Side-chain chemistry of a minibinder against adenylate kinase

This site on adenylate kinase from Bacillales mixes aromatic and aliphatic side chains with charged residues and exposed backbone. A binder has to cover the nonpolar surface without stripping water from polar groups and leaving them unpaired. The design here is a helical minibinder of 93 residues. All structures and binding effects below come from computation, not experiment.

Target sequence: MTIMKKIVLIGSGGSGKSTLARKLGDVTQLPVYHLDALHWKPGWVPTPEGEWDRFQRELVQNDKWIIDGNYGRTLDIRLSEADTIIFFDLSRWITTYRIIKRRIMYHGKSRPDLTEGCPEQLDLQFIKWVWNFRKEKRPAIIEKLKNYSKTKKIILLKTPAAADLLITRLKENKPIESSIL

Starting binder: GPPKTPAEKQAALMELALRFAEAFAESNPDFHRDFMAMYHIAKRSASFAEARERVRRQAEDMSYDPSIQYNYEIVQRYLASGMSVEDFLRSLA

Structure prediction before any mutation:
Amino acid sequence: MTIMKKIVLIGSGGSGKSTLARKLGDVTQLPVYHLDALHWKPGWVPTPEGEWDRFQRELVQNDKWIIDGNYGRTLDIRLSEADTIIFFDLSRWITTYRIIKRRIMYHGKSRPDLTEGCPEQLDLQFIKWVWNFRKEKRPAIIEKLKNYSKTKKIILLKTPAAADLLITRLKENKPIESSIL
Amino acid sequence: GPPKTPAEKQAALMELALRFAEAFAESNPDFHRDFMAMYHIAKRSASFAEARERVRRQAEDMSYDPSIQYNYEIVQRYLASGMSVEDFLRSLA
Repeated sequence: MTIMKKIVLIGSGGSGKSTLARKLGDVTQLPVYHLDALHWKPGWVPTPEGEWDRFQRELVQNDKWIIDGNYGRTLDIRLSEADTIIFFDLSRWITTYRIIKRRIMYHGKSRPDLTEGCPEQLDLQFIKWVWNFRKEKRPAIIEKLKNYSKTKKIILLKTPAAADLLITRLKENKPIESSIL
Repeated sequence: GPPKTPAEKQAALMELALRFAEAFAESNPDFHRDFMAMYHIAKRSASFAEARERVRRQAEDMSYDPSIQYNYEIVQRYLASGMSVEDFLRSLA
């Protein structure tokens, strides 16, 4: 059966991370916590930092969990207690396409001239921002994962198909090997 | 004109955040969420200086999500610009 009990999922927006978290929960029967669903109080009031940190420190002390979320300042709280870290390391082409597609889908519901200068409008600055974001942030994440790889299982998912294969291997009760960093 | 006092600057930040949040209320739930968060930060801060710092700190927590980080970057650009809300919105067009 699975040897994974405490799983952290991280990855850029548009990665399919939340979908995989739900599928992992179904296969492993581990409880799933989506940090985006937990961080916000009614009316989009963010949880205060002290309360947010304490909540996570308490959550990770449970025996079994899947935590899905990118909250960078508190990331080490989750990583230090995890036995398995799954990083959605999709190509910048895939992640950029998915983020822009999602932005375009929502843009079509607004009338074009309701809010001039609205950041919803697709422009080259947003595309460049998304394209360069991964390049600028990935090296720090990989270095952090290399340090944790000494004691934890690290899984890099480089394609959407790799995420599907992971689920299939878990259903078939096959071993899951750490990725080479 | 540009806001001059700290109280005017805090009110202008609240206005900017709320205008973006309302513009996306039906069309982009993620953007609506992000700008509402910044509105509430500004509203619940004791001073403009606190509001600026809390927006910056919230952006740091969101650092691994490029779409969210971009929304916070827009507001931080406003805070650095010294512009009125109206002038800043025109500069985005």

Each variant is made from the running best, initially the starting binder, and compared with it. Mutations always refer to binder residues.

1. With p.Phe24Met, in helix 1, the modelled interface is essentially unchanged. Phenylalanine has no consistent target partner in this design, whereas methionine reaches target Pro119. The added contact brings no clear advantage, perhaps because ordering a flexible side chain has a cost, and Phe24 stays.

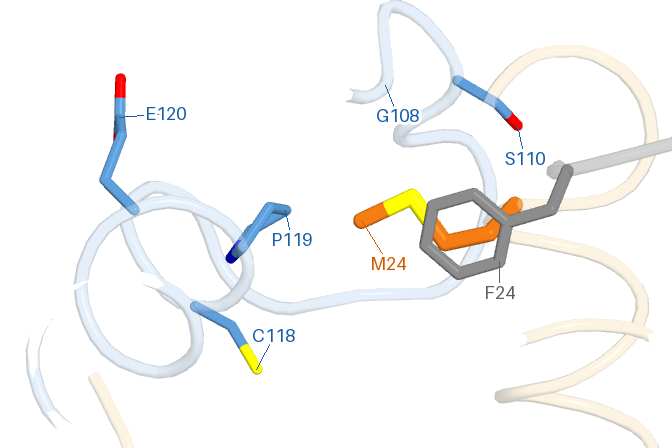
Binder p.Phe24Met, with the old side chain in gray, the new in orange, and target residues including Cys118, Pro119 and Glu120 in blue. Here and below, any dashes link polar atoms that lie close in one sampled model; a bond that most other predictions lack is treated as absent in the text.

2. The mutation p.Tyr64Leu, in the loop after helix 3, improves the modelled interface. Leucine keeps tyrosine's contacts with target Asn70, Gly72 and Ile141 but gives up Leu75. Elsewhere, binder Phe20 and Phe24 now meet target Leu122, while binder Pro29 and Ala37 lose some packing. The smaller side chain may let the whole binder settle more favorably. Leu64 is carried forward.

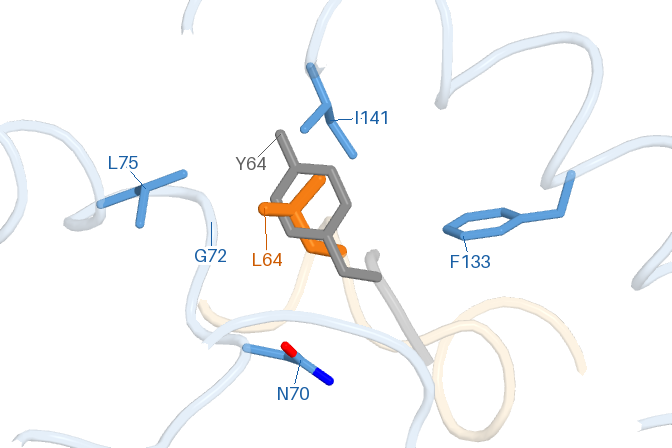
Binder p.Tyr64Leu among target Asn70, Gly72, Leu75, Phe133 and Ile141.

3. On making p.Asp61Thr, in helix 3, the modelled interface deteriorates sharply. Aspartate forms a salt bridge with target Arg73 and a backbone hydrogen bond with Gly72, although it lies near the like charge of Glu49. The variant cannot be placed reliably on the target, so losing the salt bridge is only a possible cause. Asp61 stays.

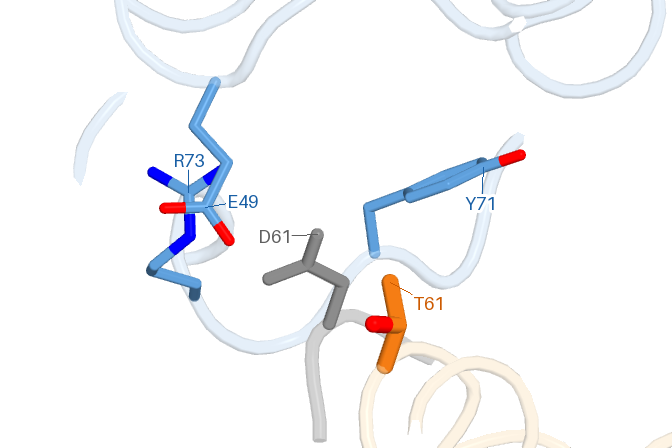
Binder p.Asp61Thr beside target Glu49, Tyr71 and Arg73.

4. With p.His40Asn, in helix 2, the modelled interface improves greatly. Histidine hydrogen-bonds to the backbone of target Gly43 and rests against Val45. Asparagine does the same and also bonds to the backbone of target Trp44. Its compact amide appears to match this loop's exposed main chain better than the ring does. Asn40 joins the running best.

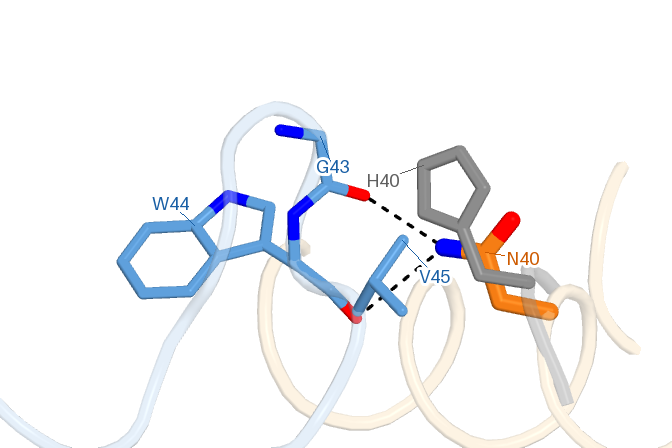
Binder p.His40Asn next to target Gly43, Trp44 and Val45.

5. The pair p.Phe20Leu/p.Asp61Leu, in helices 1 and 3, improves the modelled interface. Binder position 20 switches from target Leu122 to Leu114. At position 61, leucine gives up the salt bridge with target Arg73, removes the like charge near Glu49, and lies against Trp52, Tyr71 and Arg73, with backbone hydrogen bonding intact. A nonpolar side chain plausibly suits these aromatic neighbors, but neither mutation can be credited alone. Both are kept.

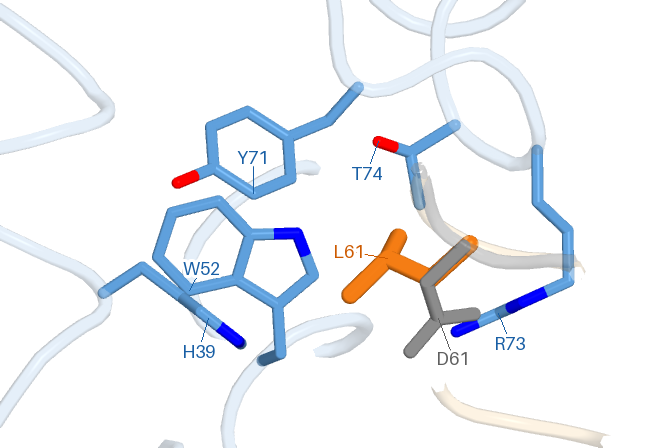
Binder p.Asp61Leu among target His39, Trp52, Tyr71, Arg73 and Thr74.

6. With p.Met14Lys/p.Leu61Asp, also in helices 1 and 3, the modelled interface deteriorates markedly. Neither residue at binder position 14 makes a lasting target contact. Aspartate at 61 still touches target Tyr71 and Arg73 and hydrogen-bonds to the nearby backbone, but no longer reaches Trp52. Binder Ala93 also loses target Thr115 and Cys118. The cost could come from partly burying a carboxylate, from lysine disturbing the binder's fold, or from both. Neither mutation is kept.

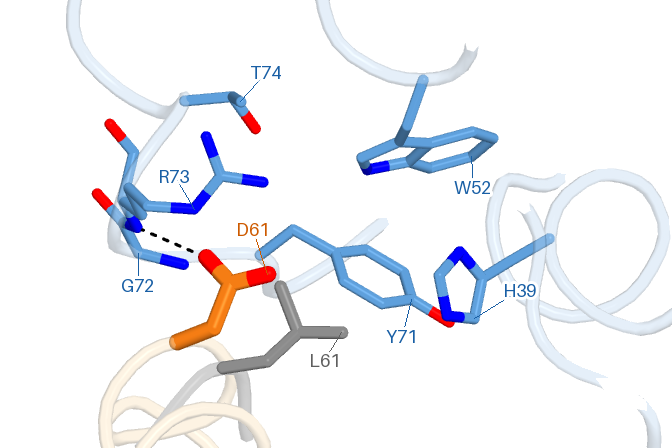
Binder p.Leu61Asp with target residues including Trp52, Tyr71, Gly72 and Arg73.

7. The single mutation p.Leu61Thr leaves the modelled interface about level. Threonine loses leucine's packing against target Trp52, Tyr71 and Arg73, but keeps the backbone pairing and adds a hydrogen bond to Arg73, which may compensate. Leu61 stays. Threonine fares much worse in variant 3, where it replaces aspartate in a binder carrying Phe20 and His40, so its effect seems to depend on the rest of the design.

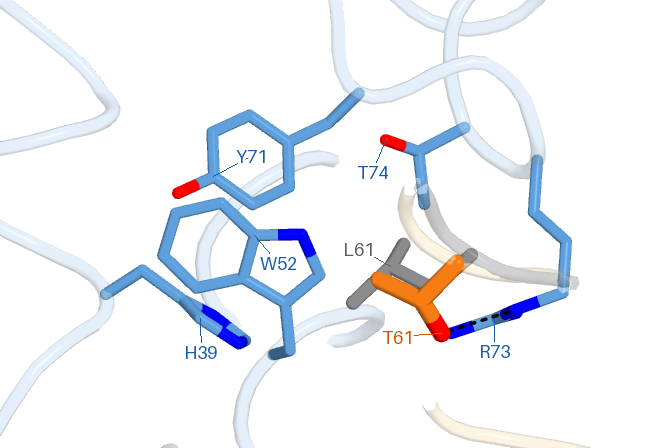
Binder p.Leu61Thr near target His39, Trp52, Tyr71, Arg73 and Thr74.

8. After p.Ile74Thr, in helix 4, the modelled interface deteriorates severely. Isoleucine sits against target Leu122, while the threonine variant has no dependable predicted arrangement. A smaller, polar side chain probably serves this hydrophobic contact poorly and may also weaken the helix. Ile74 is retained.

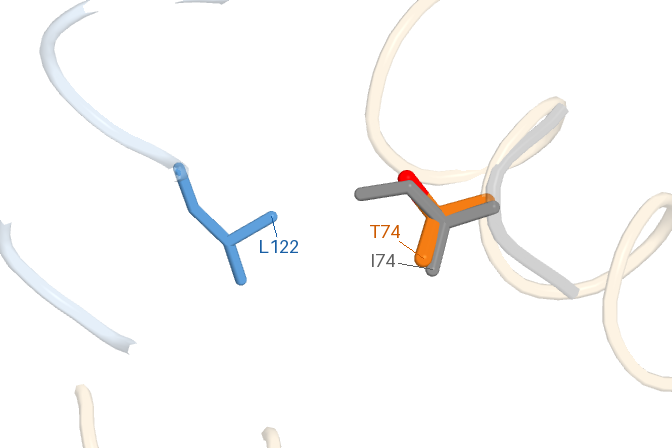
Binder p.Ile74Thr near target Leu122, overlaid on the running best's pose.

9. With p.Glu60Phe, in helix 3, there is a large deterioration in the modelled interface. Glutamate lies against target Arg73, without an assigned salt bridge. The variant's placement is too uncertain to describe new contacts, but a bulky, uncharged ring may be a poor neighbor for that arginine. Glu60 stays.

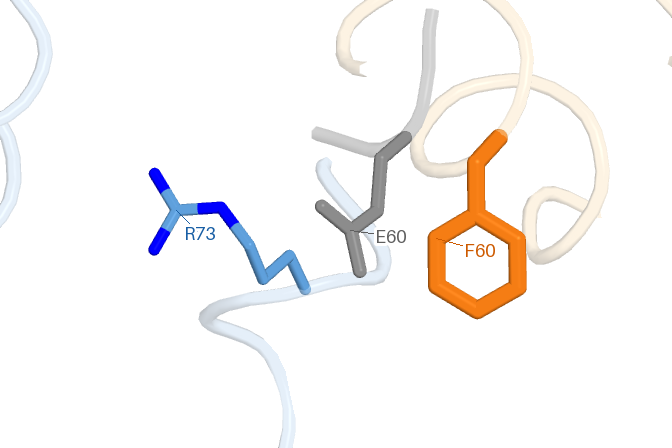
Binder p.Glu60Phe near target Arg73, overlaid on the running best's pose.

10. When p.Gln69Phe is made in helix 4, the modelled interface deteriorates greatly. Glutamine contacts target Phe133. Although aromatic rings often pack well together, no trustworthy complex emerges with phenylalanine here, possibly because the rigid ring cannot fit where the flexible glutamine does. The running best keeps Gln69.

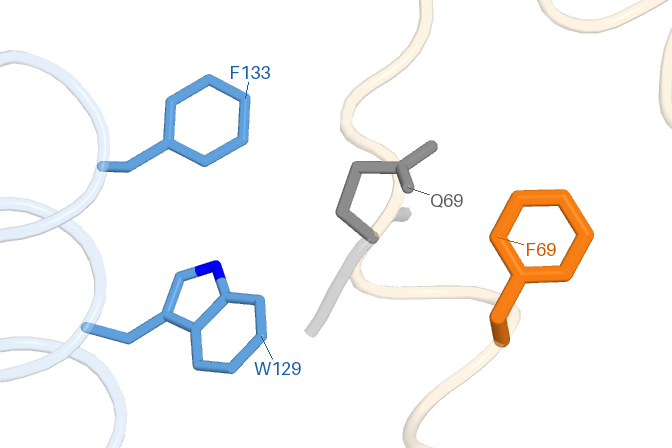
Binder p.Gln69Phe beside target Trp129 and Phe133, overlaid on the running best's pose.

11. For p.Leu92Gln, in helix 5, the modelled interface deteriorates steeply. Leucine covers target Cys118 and Leu122, and with glutamine the binder's position becomes uncertain. As in variant 8, the result suggests that the surface around target Leu122 needs nonpolar partners. Leu92 remains.

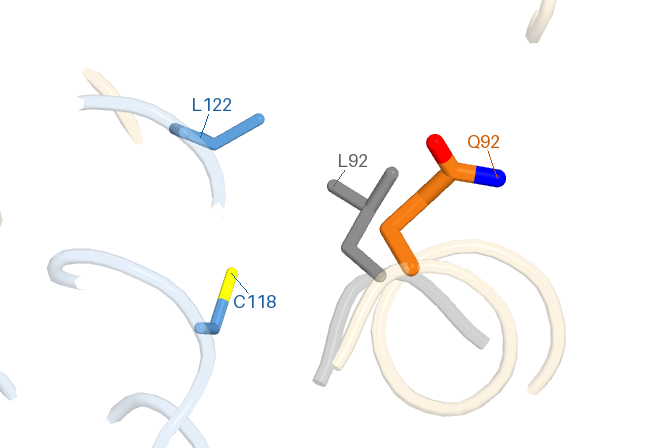
Binder p.Leu92Gln with target Cys118 and Leu122, overlaid on the running best's pose.

12. With p.Ala37Met, in helix 2, the modelled interface deteriorates. Methionine keeps alanine's contact with target Trp40 and adds Pro46. Among other changes, however, binder Asn40, a helical turn away, loses its hydrogen bond to the backbone of target Trp44. The extra bulk may hold the helix off this loop, and Ala37 stays.

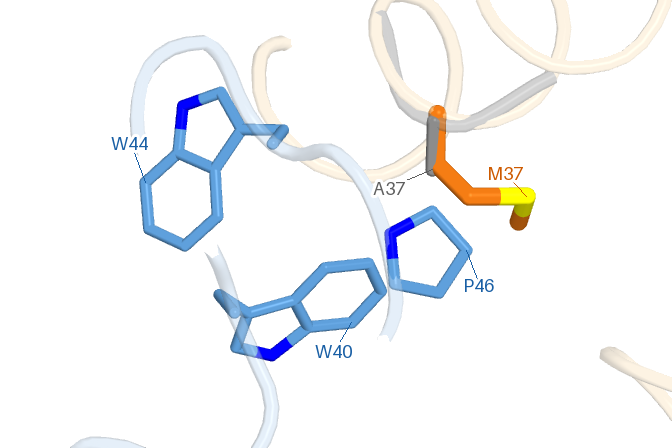
Binder p.Ala37Met beside target Trp40, Trp44 and Pro46.

13. Introducing p.Arg90Pro in helix 5 makes the modelled interface deteriorate sharply. Either residue only grazes target Thr115, yet the binder shifts: its Tyr70 loses a hydrogen bond to the backbone of target Phe126, and its Ala93 leaves target Thr115. Proline lacks the amide hydrogen used in helical bonding, so distortion of helix 5 is a likely cause. Arg90 is retained.

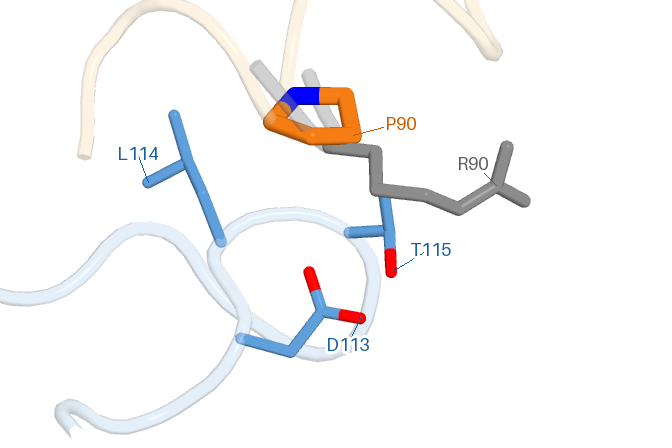
Binder p.Arg90Pro near target Asp113, Leu114 and Thr115, with the earlier binder overlaid on the variant's pose.

14. The mutation p.Phe24Leu, in helix 1, makes little difference to the modelled interface. Both side chains contact target Pro119 and Leu122. Binder Tyr70 trades its hydrogen bond to the target Phe126 backbone for one to Gln125, while binder Ile74 and Leu92 lose touch with target Leu122. An aromatic ring appears dispensable at position 24, but with no clear gain, Phe24 stays.

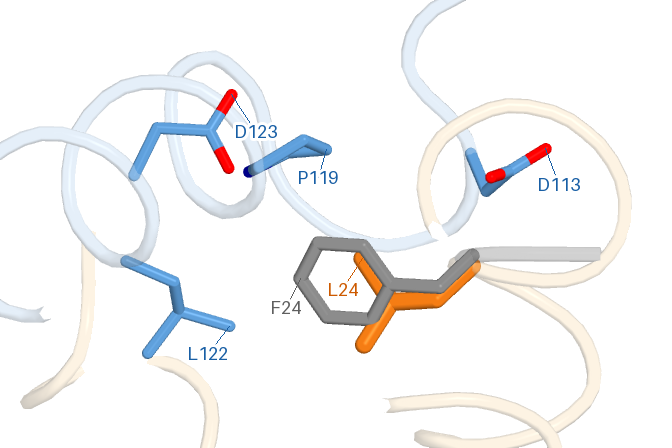
Binder p.Phe24Leu among target Asp113, Pro119, Leu122 and Asp123.

15. With p.Ala23Leu/p.Ile74Leu, in helices 1 and 4, the modelled interface holds roughly steady. Binder position 23 exchanges target Leu114 for Cys118 and Pro119, and position 74 still meets target Leu122. Elsewhere, binder Glu22 moves away from the like charge of target Asp113, but binder Tyr70 loses its hydrogen bond to target Phe126. The mutations may each be neutral or may offset one another, and neither is adopted.

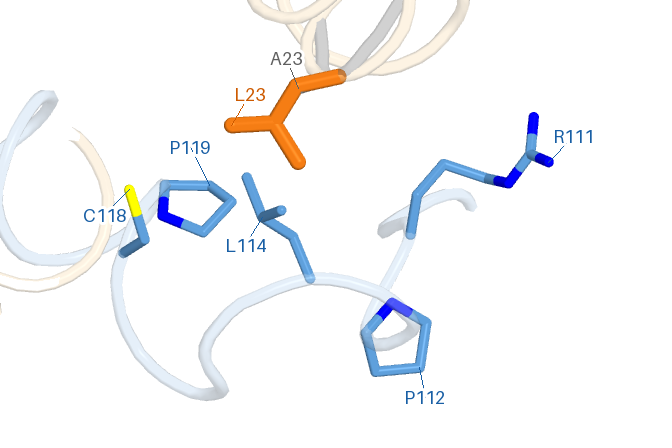
Binder p.Ala23Leu with target residues including Leu114, Cys118 and Pro119.

The best design overall is variant 5, which carries p.Phe20Leu/p.His40Asn/p.Asp61Leu/p.Tyr64Leu. Its modelled interface is greatly improved over the start and is predicted with confidence.

Final binder: GPPKTPAEKQAALMELALRLAEAFAESNPDFHRDFMAMYNIAKRSASFAEARERVRRQAELMSLDPSIQYNYEIVQRYLASGMSVEDFLRSLA

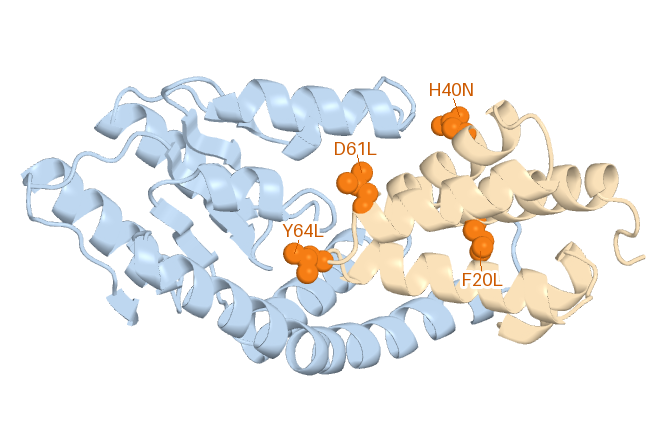
The whole final complex, with the target in pale blue, the binder in pale orange and side chains that differ from the start as orange spheres.

The predictions favor a compact hydrogen-bonding side chain at binder position 40, where asparagine engages the backbone of target Gly43 and Trp44, with a small alanine nearby at 37. They prefer leucine to tyrosine at binder position 64. Position 61 pairs its backbone with target Gly72 and Arg73 and, in the final design, accepts leucine or threonine, while aspartate is disfavored only in variants that also carry another mutation.

Across target Leu114, Cys118, Pro119 and Leu122, the favored design presents nonpolar side chains at binder positions 20, 23, 24, 74 and 92, with some freedom in shape. Binder Met62, Pro66 and Tyr70 cover target aromatic rings, though no variant tests them. The predictions argue against polar replacements at binder positions 74 and 92, phenylalanine at 60 or 69, added bulk at 37, and proline at 90, even though that position hardly meets the target.